# Shaping a nanobody against the RimM PRC barrel

The target is the PRC barrel domain of ribosome maturation factor RimM from Lactobacillus delbrueckii subsp. bulgaricus. The site spans several strands, neighbouring loops and the chain's C-terminal tail.

Target sequence: DGVYYYRELLGCKVLDDESGEEIGELTDIEAPGANDIWEVTDKNGKSFWLPYIPQVVKSVDIDKKEVRVELMEGL

Starting nanobody: DVQLVESGGGLVQPGGSLRLSCAASGRTSSTAIMGWFRQAPGKEREFIGAIWVRYGVTYYAVSEKGRFTISRDNSKNTLYLQMNSLRPEDTAVYYCAARDATSSFKRAEGYDYWGQGTLVTVSS

This is the structural model for those sequences.
Amino acid sequence: DGVYYYRELLGCKVLDDESGEEIGELTDIEAPGANDIWEVTDKNGKSFWLPYIPQVVKSVDIDKKEVRVELMEGL
Amino acid sequence: DVQLVESGGGLVQPGGSLRLSCAASGRTSSTAIMGWFRQAPGKEREFIGAIWVRYGVTYYAVSEKGRFTISRDNSKNTLYLQMNSLRPEDTAVYYCAARDATSSFKRAEGYDYWGQGTLVTVSS
């Protein structure tokens, strides 16, 4: 149904949809209004924030704890 | 480098509205986040909100939710802050800022480029 609890999403591996490479882990979610934003933290402890929109988040697999994303340059 | 120029500040009565503009120029193609901050006399810069430039997604500080709206005109490379229901406590210098990454977008220290600011005074 596309609606998930934070506890189901936090800790998921975040993978690049094209390459399958692991980008990081979903470490925080904020819901400031119209769109949620997700913090992804890589293995070096560096983080960035993604908007939860279809352009960016391509699939969510709660059973595998995996999320696939498409990142544009400069994100 | 990116150059940012704010405009639209001025004197407004309580309950009034004002729209601030921030014109961006220079090497803007790598800009990921633009944000609005303000600084009242004697206070630290306060985060108001931000926009993911490529996606148009906005984020607002909790205290400003509902009164302020951030938008952007991609064709003009211009960021806007629409402020409604203004109060004397909103008196401050308002700053536009830009950053090439999305980390630390709520903190002033994370932003690489800043405008000079535009003064908003809310007073009878």
């Amino acid at each position: 149904d596309g609606v998930y609890y934070y506890r189901e999403l936090l800790g998921c591996k975040v993978l690049d949809d094209e390459s399958g490479e692991e980008i990081g882990e979903l470490t925080d979610i904020e819901a400031p209004g119209a769109n949620d934003i997700w913090e992804v933290t890589d293995k070096n402890g560096k983080s960035f924030w993604l908007p939860y929109i279809p352009q960016v988040v391509k699939s969510v697999d709660i059973d595998k704890k995996e999320v696939r994303v498409e990142l544009m340059e400069g994100l | 480098d990116v150059q940012l120029v704010e405009s639209g500040g001025g004197l407004v009565q309580p309950g009034g509205s004002l729209r601030l503009s921030c014109a961006a120029s220079g090497r803007t193609s790598s800009t990921a986040i633009m944000g609005w901050f303000r600084q009242a006399p004697g206070k630290e810069r306060e985060f108001i909100g931000a926009i993911w430039v490529r996606y148009g997604v906005t984020y607002y500080a909790v205290s400003e939710k509902g009164r302020f709206t951030i938008s952007r005109d991609n064709s003009k490379n211009t960021l806007y802050l629409q402020m409604n229901s203004l109060r004397p406590e909103d008196t401050a210098v308002y700053y536009c800022a830009a950053r090439d990454a999305t980390s630390s977008f709520k903190r002033a220290e994370g932003y690489d480029y800043w405008g000079q600011g535009t003064l908003v005074t809310v007073s009878s």

All structures and outcomes here are computed predictions, untested by experiment. Numbering runs sequentially along each chain, without an antibody scheme. Each mutant is built from and compared with the reference, the best design so far. Swaps are always in the binder.

## CDR3 and the target's strands

Does T102W, replacing a CDR3 threonine that hydrogen-bonds to the backbone of target W49, do anything to binding? Yes, it slightly weakens predicted binding. The tryptophan reaches target F48, L50, V56, L71 and G74, but the pose shifts and binder Y55 leaves target P51 and M72, which may offset the gain.

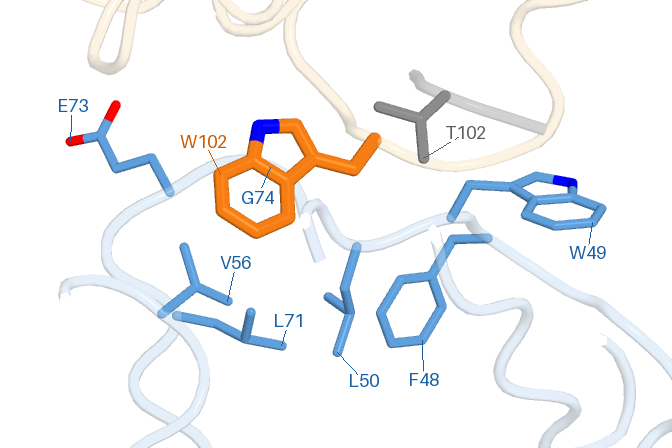
T102W near target F48, L50 and L71, with the old side chain gray, the new one orange and target residues blue. Only one of the repeated predictions is pictured each time, with dashes for its possible hydrogen bonds; some don't hold up in repeat predictions, and the text doesn't count them.

What is the expected outcome of T102W together with A101S, whose alanine has no steady target contact? Probably slightly improved binding, and this becomes the reference. W102 lies against target F48 through P51 and L71, while S101 grazes target G74. Since T102W alone falls short, the serine may help accommodate the large ring.

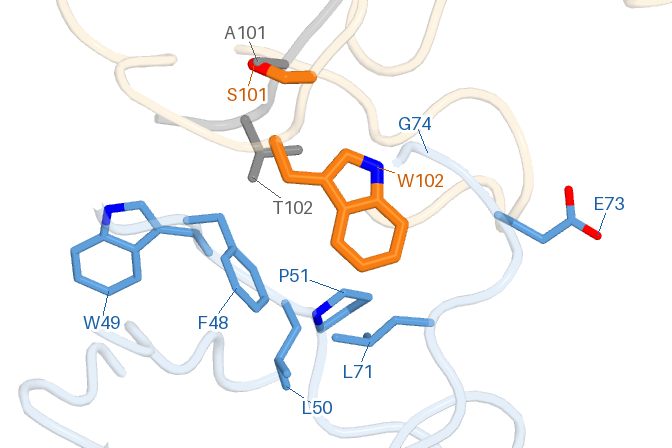
T102W and A101S beside target F48, L50, L71 and G74.

## CDR2 and its CDR3 neighbours

What happens to target engagement with W52F, Y59I and S104N? In CDR2, W52 touches target I37, W49 and P51, while Y59 hydrogen-bonds to target E30 and touches P32 and I37; CDR3's S104 has no steady partner. Predicted engagement is far weaker. No reliable pose emerges to show which swap matters.

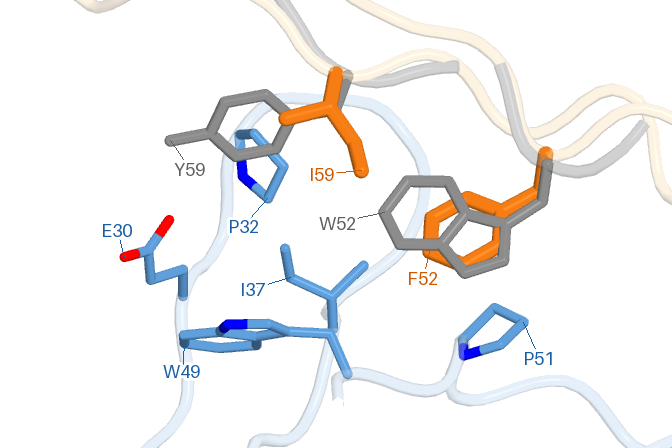
W52F and Y59I with target E30, P32, I37, W49 and P51.

How does W52F alone change affinity, given that the tryptophan also hydrogen-bonds to the backbone of target W49? It sharply lowers predicted affinity, leaving the pose uncertain. The smaller ring cannot make that bond, which may matter in this version of the binder.

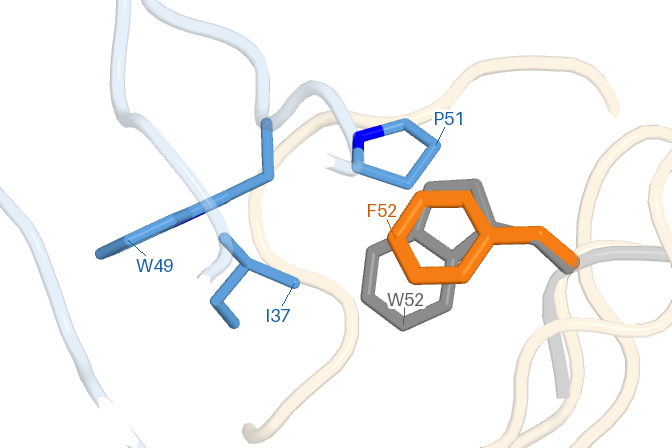
W52F among target I37, W49 and P51.

What's the likely effect of R54H, at a CDR2 arginine with no steady contact in the reference? Probably a loss in predicted binding. H54 and binder Y55 meet target M72, but binder W52 and W102 both lose target P51, possibly a poor trade.

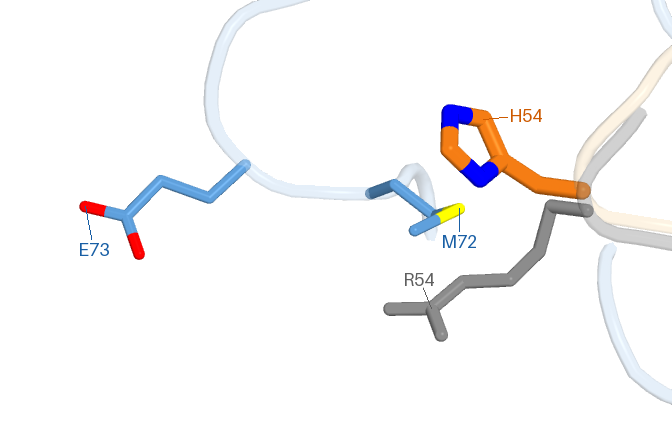
R54H beside target M72 and E73.

Do Y59I and S104N matter when W52 stays? The tyrosine contacts target E30, P32 and I37, and the serine nothing steadily. Yes, the pair weakens predicted binding. The binder cannot be placed with confidence, so the missing bond to E30 is only a possible cause.

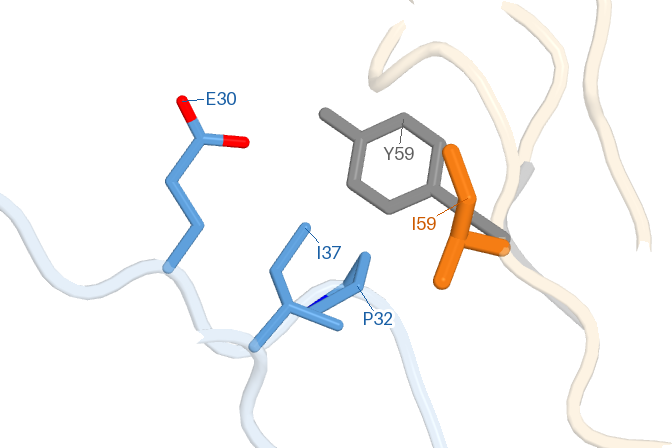
Y59I with target E30, P32 and I37.

What is expected from W52F, S104N and R107K? Of the old residues, only W52 steadily contacts the target, at I37, W49 and P51. Predicted binding diminishes, again without a dependable pose. The two CDR3 swaps apparently do not make up for W52F.

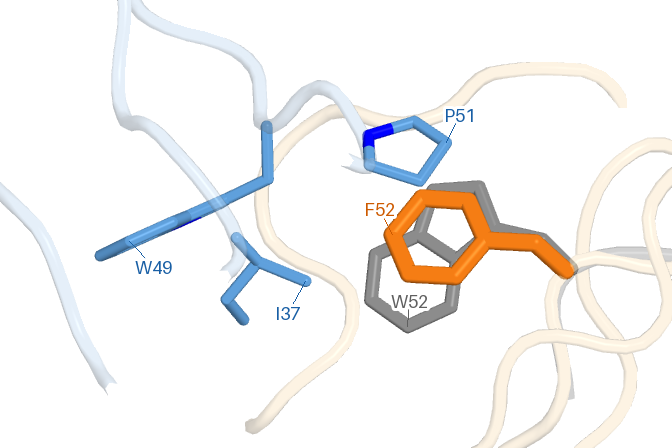
W52F near target I37, W49 and P51.

How does engagement respond to W52F, R99I and S104N? W52 holds those same contacts, while R99 and S104 in CDR3 have no steady ones. Predicted engagement is stronger, and all three swaps enter the reference. F52 rests on target P51, while binder N104 and S103 hydrogen-bond to target W49 and binder K106 leans against it. I99 has no steady contact. It might act by reshaping CDR3, but no mutant isolates it.

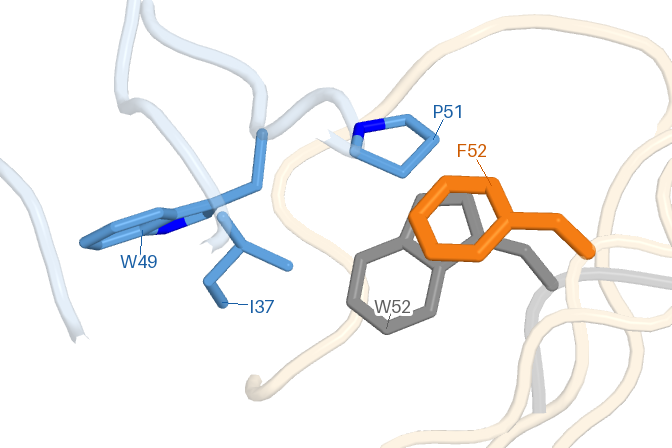
W52F alongside target I37, W49 and P51.

How do F52W, V53Y and K106L change affinity? F52 touches target P51, V53 has no steady partner, and K106 forms a salt bridge with target E30 and touches W49. Predicted affinity is about the same, so the reference stays. W52 regains its bond to target W49, Y53 reaches target L75, and L106 keeps the W49 contact. Those gains may balance the lost bonds to E30.

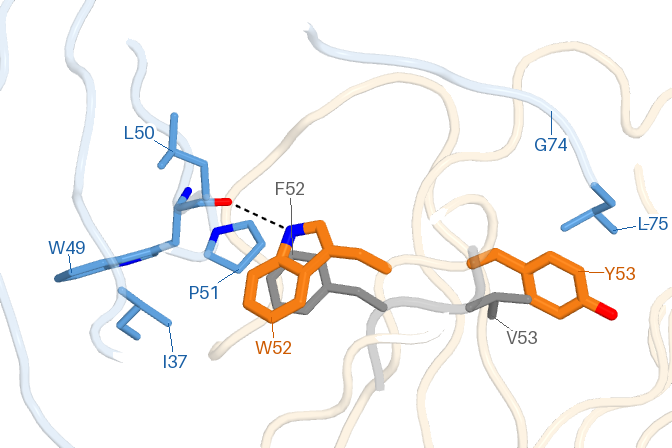
F52W and V53Y with target I37, W49, P51 and L75.

## Around target F48 and W49

What's the likely effect of N104R, replacing the asparagine that hydrogen-bonds to target W49? A large loss in predicted binding. Arginine only brushes target S47 and F48, and binder S103 also loses its backbone bond to W49. A short polar side chain seems to fit this strand better than a long charged one.

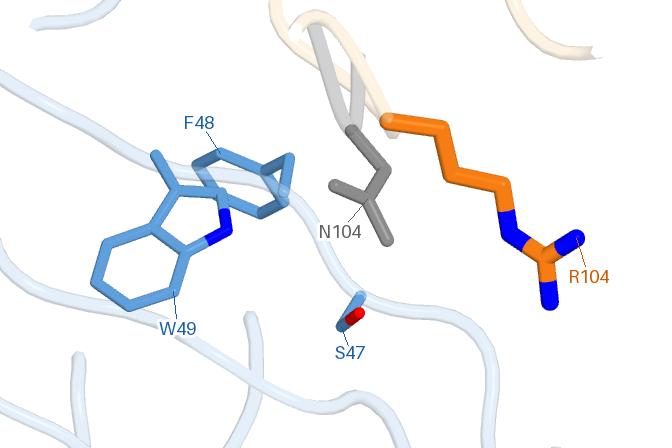
N104R beside target S47, F48 and W49.

Do W102L and S103F alter binding? W102 touches target F48, L50, P51 and L71 and bonds to the M72 backbone, while S103 pairs with the backbone of target W49. Yes, predicted binding weakens greatly. L102 meets target F48, W49 and L75, F103 meets target K46 through F48, and binder N104 loses its hydrogen bond. CDR3 appears to sit differently, though either swap could be responsible.

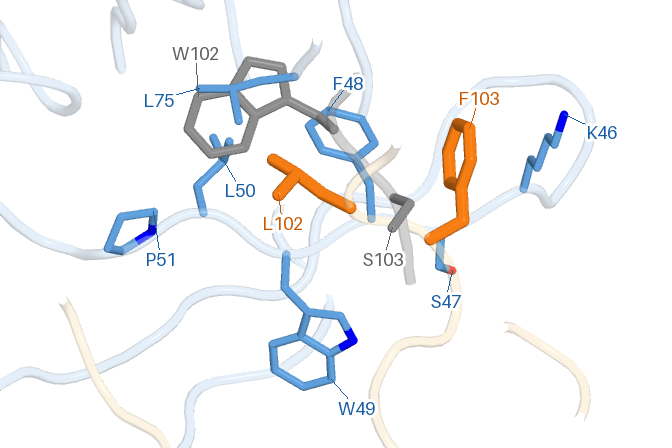
W102L and S103F with target K46 through P51 and L75.

## The patch at target P32 and I37

What outcome is expected from Y59I alone, where tyrosine hydrogen-bonds to target E30 and touches P32 and I37? Probably improved binding, and the swap joins the reference. Isoleucine keeps both nonpolar contacts, and binder W102 gains target V56. A compact hydrophobic residue seems sufficient here, although the earlier losing mutants containing Y59I suggest that this depends on the surrounding sequence.

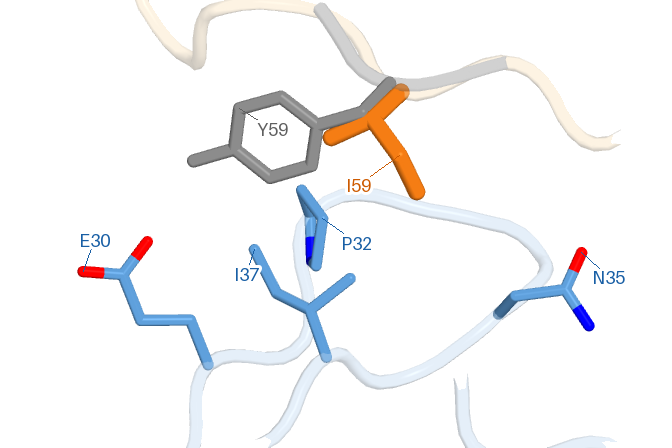
Y59I near target E30, P32, N35 and I37.

What follows for engagement from I59Y, W102T and N104R? I59 touches target P32 and I37, W102 lies in the hydrophobic patch around target L50, and N104 bonds to target W49. Predicted engagement is far weaker, with no trustworthy pose. Disturbing three contact points together probably removes too much support.

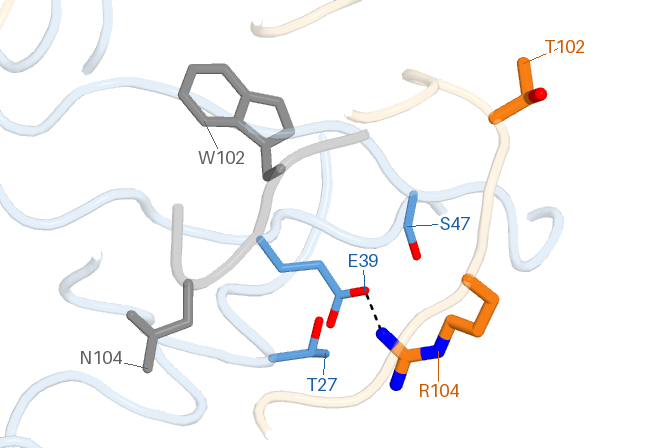
W102T and N104R near target T27, E39 and S47, with the old binder laid onto the new pose.

## The target's tail and the adjoining hydrophobic patch

How do S29L and V53G change affinity? S29 in CDR1 shares a backbone hydrogen bond with target L75, which binder V53 now also touches. They lower predicted affinity. Neither new residue holds a steady contact, and the target's tail bonds to binder T31 and A32 instead. Binder F52 and R54 lose packing too, which the new bonds may not repay.

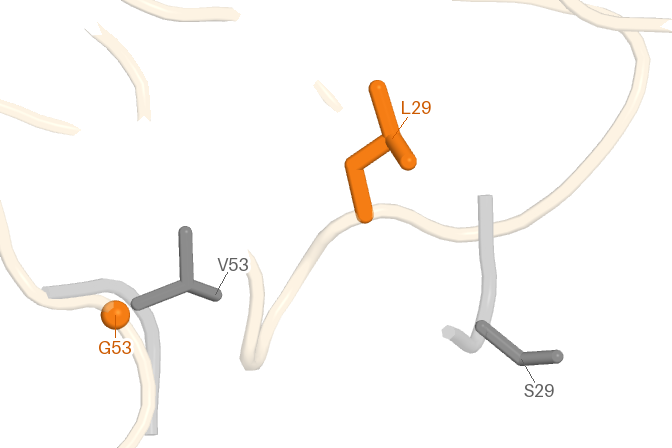
S29L and V53G, with the old binder laid onto the new pose and no target residue close enough to draw.

What's the likely effect of F52T, Y55V and D100H? F52 touches target L50 and P51, Y55 touches target I53, Q55 and V56, and D100 grazes target G74. Predicted binding falls steeply, and the pose is unresolved. Removing two aromatic rings from CDR2 is a plausible cause, but D100H may contribute.

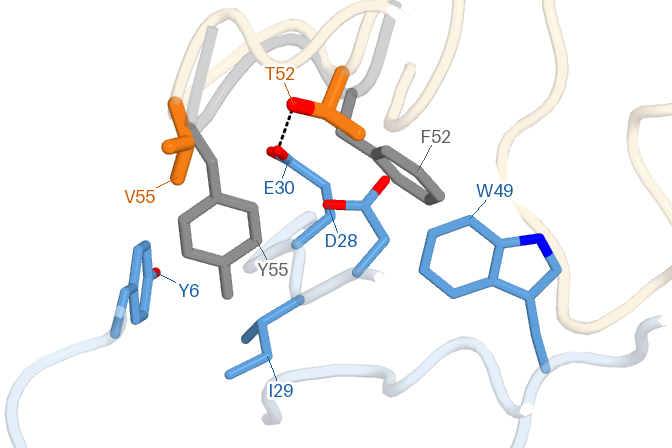
Y55V and F52T near target Y6, D28, I29, E30 and W49, with the old binder laid onto the new pose.

Does W102T alone do anything, given that the tryptophan touches target F48, L50, P51, V56 and L71 and bonds to the M72 backbone? Yes, it greatly weakens predicted binding. Threonine contacts target W49 and L75 instead and seems too small to cover the patch. Although slightly preferred in the starting design, it is a poor substitute in this one.

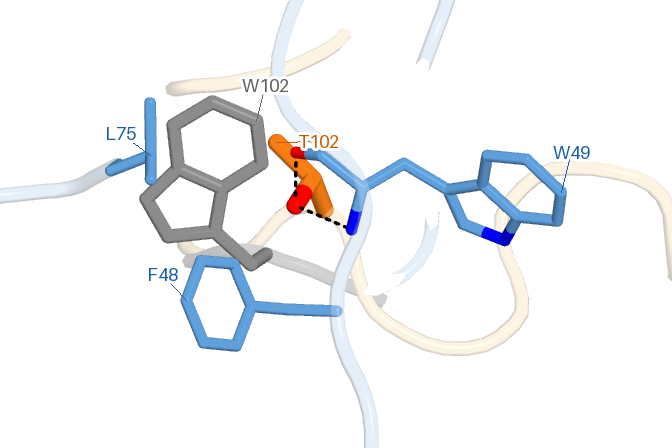
W102T with target F48, W49 and L75, the old binder laid onto the new pose.

## The whole interface

The best design overall carries W52F, Y59I, R99I, A101S, T102W and S104N. It is predicted to bind far better than the start, with a confidently modelled interface.

Final sequence: DVQLVESGGGLVQPGGSLRLSCAASGRTSSTAIMGWFRQAPGKEREFIGAIFVRYGVTIYAVSEKGRFTISRDNSKNTLYLQMNSLRPEDTAVYYCAAIDSWSNFKRAEGYDYWGQGTLVTVSS

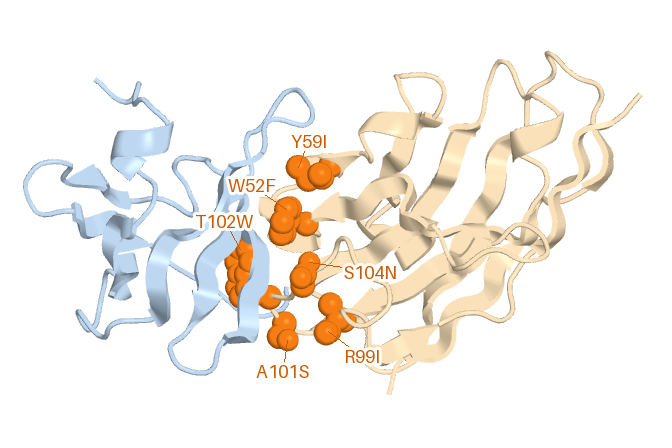
The final complex, with the target pale blue, the binder pale orange and side chains that differ from the start as orange spheres.

What does this target want from a binder? In CDR3, the predictions favor tryptophan at 102, accompanied by S101, over target F48, L50, P51, V56 and L71. They favor hydrogen bonds to target W49 from the backbone of S103 and from a short polar N104. Binder F105 adds aromatic packing, and K106 pairs with target E30, though that salt bridge can be traded for other contacts.

In CDR2, they favor aromatic residues at 52 and 55 along target L50 through V56, and a compact hydrophobic residue at 59 against target P32 and I37. Binder S29, V53 and R54 hold the target's tail.

The predictions argue against arginine at 104, shrinking 102 in the final setting, stripping the CDR2 rings, or changing S29 and V53 together to leucine and glycine. F52 is best kept with I99 and N104, the combination in which it is first favored.